Engineer: The target is the inhibitor of dGTPase from Escherichia phage T7: MGRLYSGNLAAFKAATNKLFQLDLAVIYDDWYDAYTRKDCIRLRIEDRSGNLIDTSTFYHHDEDVLFNMCTDWLNHMYDQLKDWK

The starting design is an 84-residue minibinder: HRSDAEVEELVRAYYEENRDEFRRLFAENGLSDERLERAVEKAIEHLRAYQRGSSRIVLSPDDNEAEWEVYFEMVIPVKRVLRQ

Folding the sequences together gives this model.
């Protein structure tokens, strides 16, 4: 039963859903960097008009650590943005 | 490493193994079998682009959570194969 990751992906989903409550989109780009042997995720937060709010890029060889980095950043962004509505 | 056809084969094999559960999840959330087929196609295209270093998906408040779940359930295991 590996339908969903119960740990790190669930936390990532929860953090993303909080930004949805603020009517923001999360643009998820990923690639593998064979040179450094790390998986890479770039996240961008945009409003409905397509304006970039902020962006960050994360690299790690361990997928679970990588999703934790993403989740921490999204939660940080939610805390910064929630009072702006 | 993998051809566009091989990527599709990997995704569709995983989809076939889990089809009934994915169909049930979609039906429970009011989503059609047609929407499920589109999610499979998006996962294939994402993984082809992932290998080329140009993948993207937009996660927005307009999307249904079940589409999200099925999409990542296909993308993540296949990414692991492609990284090998």

How does it sit?

Analyst: All structures and outcomes here are computed predictions, not measurements. The binder's strand pairs with a target strand, with Ile57 and Leu59 making backbone hydrogen bonds to target Tyr28 and Val26. Its second helix lies against target Tyr28 and Asp30 to Tyr32. Its third covers hydrophobic target residues, including Leu9, Phe12 and Phe67, and forms several salt bridges.

Engineer: What happens with binder mutations His46 to Trp, Tyr50 to Arg and Trp68 to Tyr?

Analyst: That candidate ranks worse than the start. In the second helix, Trp46 loses a hydrogen bond to target Asp30, while Arg50 gains a salt bridge there but leaves target Trp31 and Tyr32. In the third, Tyr68 no longer reaches target Phe20. Lost aromatic packing may outweigh the new charge pair.

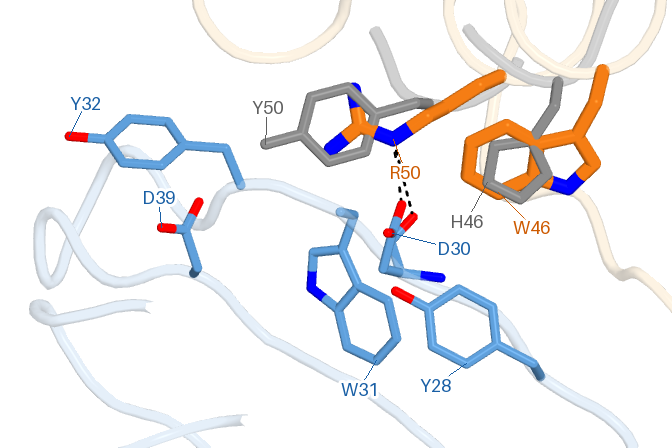
Tyr50 to Arg and His46 to Trp near target Tyr28, Asp30 and Trp31, with old side chains gray, new ones orange and target residues blue. Here and below, any dashes link polar atoms that lie close in one sampled model; the text follows the consensus of the predictions, so the two can differ.

Engineer: And Tyr50 to Phe, Glu73 to Arg and Arg83 to Lys?

Analyst: This scores above the start and becomes the best design so far. Phe50 stays against target Asp30, Trp31 and Tyr32, without the hydroxyl that bonded to Asp39. In the third helix, Arg73 lets go of target Leu4, and Lys83 keeps the salt bridge to target Asp39 but not Glu63. These losses don't readily explain the gain.

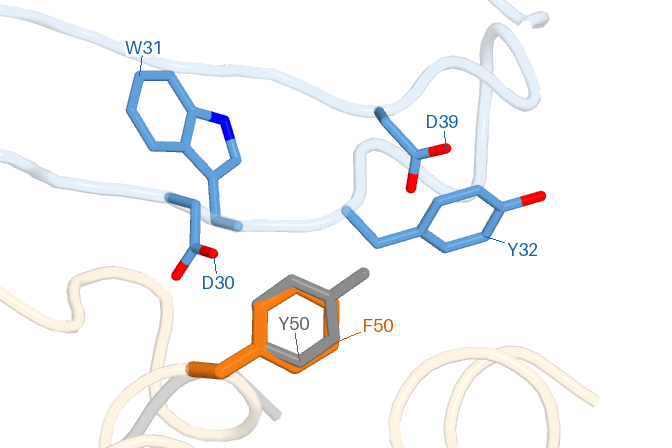
Tyr50 to Phe beside target Asp30, Trp31, Tyr32 and Asp39.

Engineer: Building on that, what about Ile57 to Trp and Pro61 to Val?

Analyst: It ranks worse, so neither stays. Trp57 still pairs with target Tyr28, and Val61, in the loop after the strand, still meets target Phe20. Binder Ser54 and Ser55 lose hydrogen bonds to target Asp29, suggesting a disturbed strand.

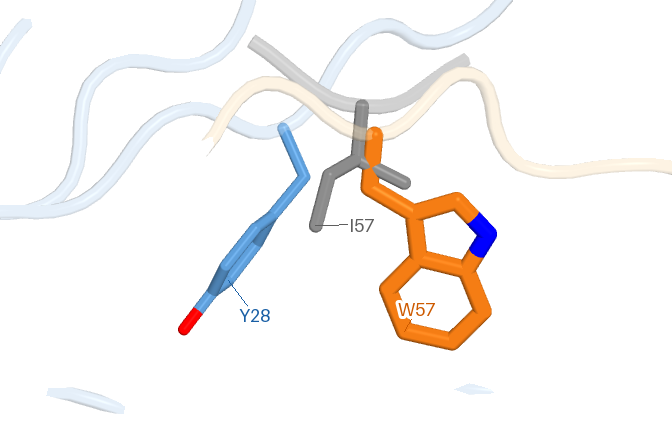
Ile57 to Trp beside target Tyr28.

Engineer: How about Ile57 to Val and Ile76 to Leu?

Analyst: The candidate scores about level with the best design so far and is set aside. Val57 preserves the contacts with target Tyr28. In the third helix, Leu76 rests against target Leu9 and Phe67, where isoleucine only grazed Leu9 and Glu63, with no net benefit.

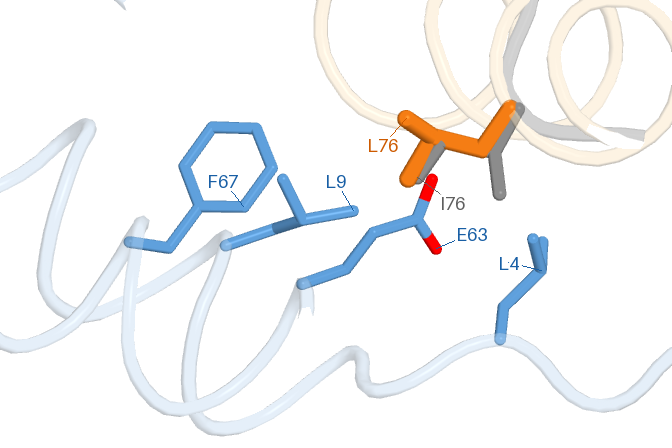
Ile76 to Leu among target Leu4, Leu9, Glu63 and Phe67.

Engineer: What do Ser55 to Gly, Pro61 to Ala and Trp68 to Ile do?

Analyst: They rank far better, and all three carry forward. At the strand's start, Gly55 sheds serine's other hydrogen bonds but keeps its backbone pairing with target Asp30. Ala61 only brushes target Phe20, while Ile68 now reaches that ring, stays on Lys13 and leaves Phe12. Smaller side chains may let the strand and helix settle better, but no single mutation can take the credit.

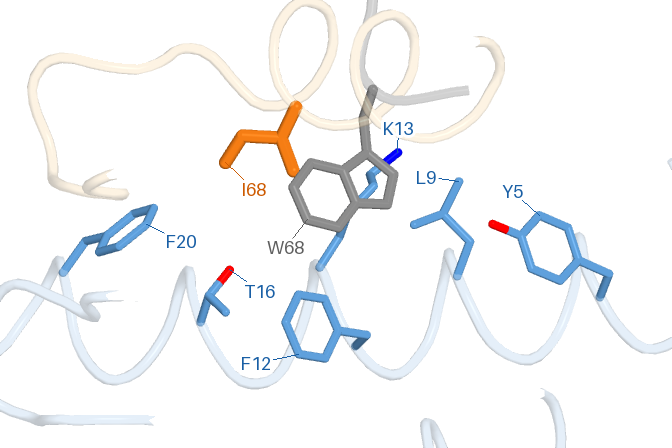
Trp68 to Ile near target Phe12, Lys13, Thr16 and Phe20.

Engineer: And Ser60 to Thr with Ala61 to Pro?

Analyst: That scores slightly above the best design so far and replaces it. In the loop, Thr60 sits more loosely on target Ala25, but the restored proline contacts target Phe20, Asp23 and Leu24. Its rigid ring may hold the loop against that patch.

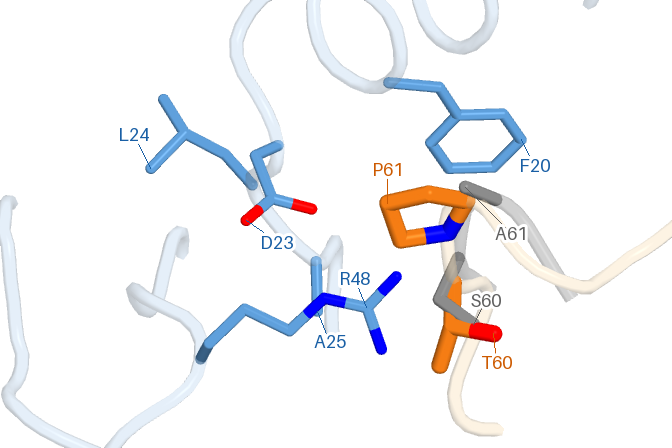
Ala61 to Pro and Ser60 to Thr beside target Phe20, Asp23, Leu24 and Ala25.

Engineer: What about Thr60 to Ser and Ile76 to Leu?

Analyst: The ranking is essentially unchanged, and neither is kept. Serine, like threonine, only skims target Phe20 and Ala25. Leu76 holds target Phe67 but loses Leu4 and Tyr5, perhaps offset by new contacts near the target's N-terminus.

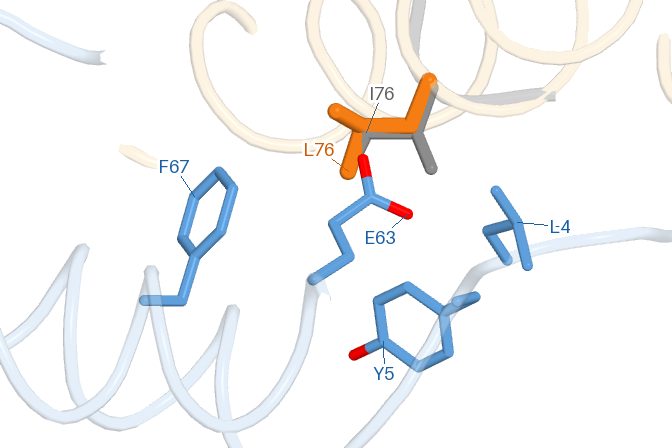
Ile76 to Leu near target Leu4, Tyr5 and Phe67.

Engineer: How do Pro61 to Ala and Arg80 to Lys fare?

Analyst: They score below the best design so far. Ala61 loses target Asp23 and Leu24. In the third helix, Lys80 trades the salt bridge with target Glu63 for a hydrogen bond to the backbone of target Gly2, so keeping the charge does not guarantee keeping the partner.

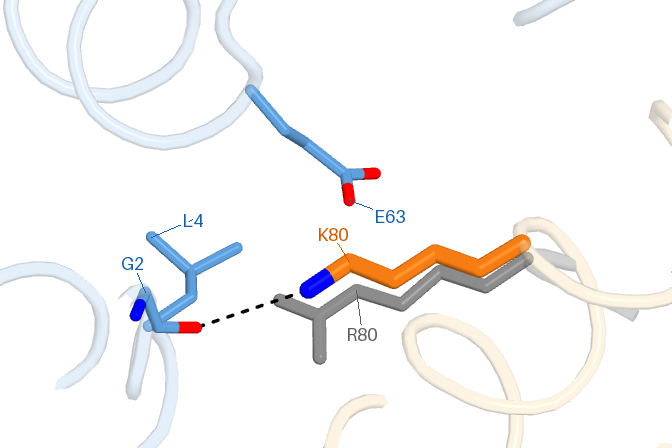
Arg80 to Lys with target Gly2, Leu4 and Glu63.

Engineer: And Gly55 to Lys, Thr60 to Val and Ile76 to Leu?

Analyst: This one ranks far worse. Lys55 touches target Trp31, but loses the backbone pairing with Asp30 and brings a positive charge near target Arg42. Val60 adds a backbone bond to target Val26, and Leu76 loses target Leu4. Since Leu76 appears in two neutral candidates, Lys55 is the likelier cause, though it isn't isolated.

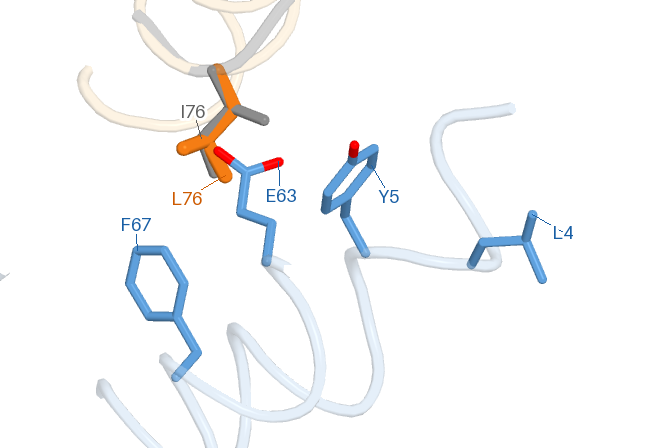
Ile76 to Leu beside target Leu4, Tyr5, Glu63 and Phe67.

Engineer: What comes of His46 to Phe, Asp62 to Glu and Arg73 to Gln?

Analyst: It roughly ties with the best design so far, which stays. Phe46 lies against target Tyr28 and Asp30 without histidine's hydrogen bond. Glu62 reaches from the loop to form a salt bridge with target Arg48, and Gln73 shifts from target Tyr5 to Arg3. Gains and losses may cancel.

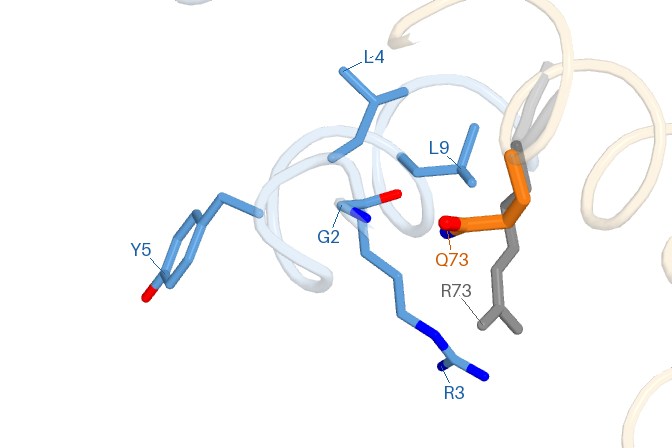
Arg73 to Gln near target Arg3, Leu4 and Tyr5.

Engineer: How about Ile57 to Leu, Asp62 to Gln and Ile76 to Trp?

Analyst: That probably ranks worse and isn't kept. Leu57 retains target Tyr28, and binder position 62 still has no steady partner. Trp76 leaves target Leu4 but hydrogen-bonds to Tyr5 and Glu63. The contacts give no clear reason for a decline.

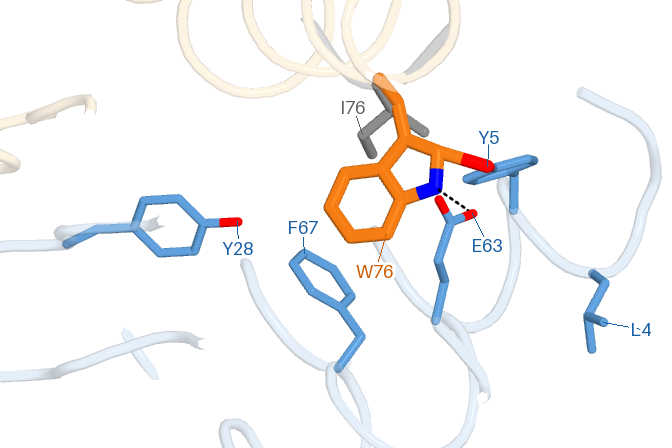
Ile76 to Trp among target Leu4, Tyr5, Glu63 and Phe67.

Engineer: And Phe50 to Tyr, Pro61 to Ala and Arg80 to Glu?

Analyst: Together they score below the best design so far. Tyr50 regains its hydrogen bond to target Asp39, but Ala61 again loses target Asp23 and Leu24. Glu80 gives up a salt bridge and puts a negative charge near target Asp39 and Glu63, which plausibly repel it.

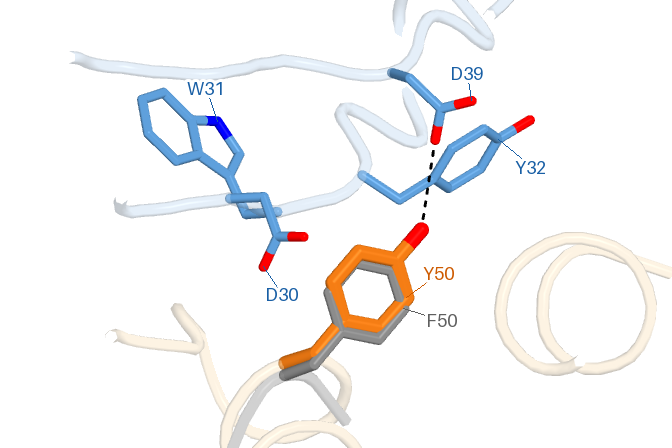
Phe50 to Tyr beside target Asp30, Trp31, Tyr32 and Asp39.

Engineer: What about Pro61 to Val, Arg73 to Tyr and Lys83 to Met?

Analyst: The candidate ranks worse. Tyr73 spreads over target Leu4, Tyr5 and Leu9, but Val61 keeps only target Phe20, and uncharged Met83 cannot form the salt bridge with target Asp39. Those losses may outweigh the added packing.

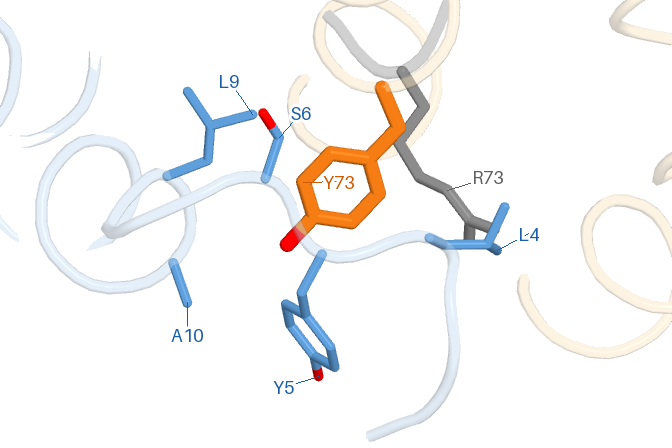
Arg73 to Tyr near target Leu4, Tyr5 and Leu9.

Engineer: And Ser54 to Arg, Arg56 to Met and Ile57 to Trp?

Analyst: It scores below the best design so far. Just before the strand, Arg54 loses a hydrogen bond to the backbone of target Asp30 and approaches the like charge of target Arg42. Met56 keeps its packing but loses the salt bridge to target Asp29. Trp57 retains only its backbone bond with target Tyr28. Any of these could contribute.

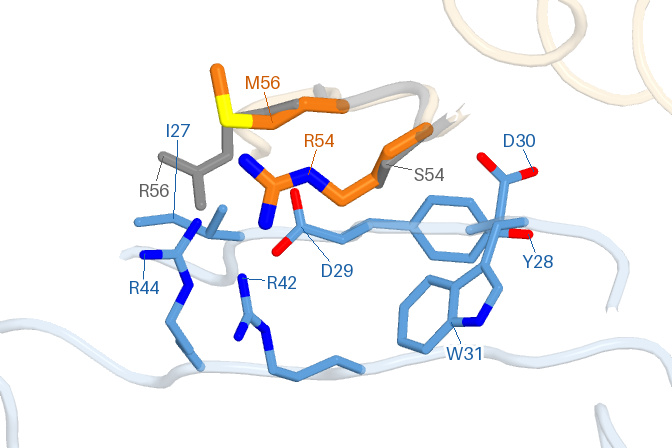
Arg56 to Met and Ser54 to Arg near target Ile27, Asp29, Trp31 and Arg42.

Engineer: Which design is best overall?

Analyst: The one carrying Tyr50 to Phe, Ser55 to Gly, Ser60 to Thr, Trp68 to Ile, Glu73 to Arg and Arg83 to Lys. It ranks far better than the start, with a confidently predicted interface: HRSDAEVEELVRAYYEENRDEFRRLFAENGLSDERLERAVEKAIEHLRAFQRGSGRIVLTPDDNEAEIEVYFRMVIPVKRVLKQ

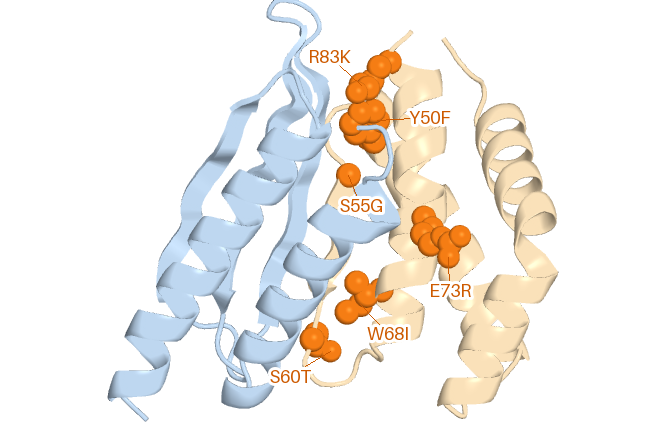
The final complex, with the target pale blue, the binder pale orange and side chains that differ from the start as orange spheres.

Engineer: So what does this target want from a binder?

Analyst: The predictions favor a strand whose positions 55, 57 and 59 pair with the backbone of target Asp30, Tyr28 and Val26, with glycine at 55 and moderately sized aliphatic side chains at 57 and 59. Around it, they favor nonpolar packing: binder Phe50 on target Trp31 and Tyr32, binder Pro61 and Ile68 on target Phe20, and binder Phe72 and Ile76 around target Phe67. Positive side chains at binder positions 56, 79, 80 and 83 complement target Asp29, Asp30, Glu63 and Asp39, respectively.

Because the mutations come in groups, individual preferences are inferences. With that caution, the predictions favor avoiding positive charge at binder 54 or 55 near target Arg42, tryptophan at 57, and changes that break the salt bridges of binder Arg56, Arg80 or Lys83.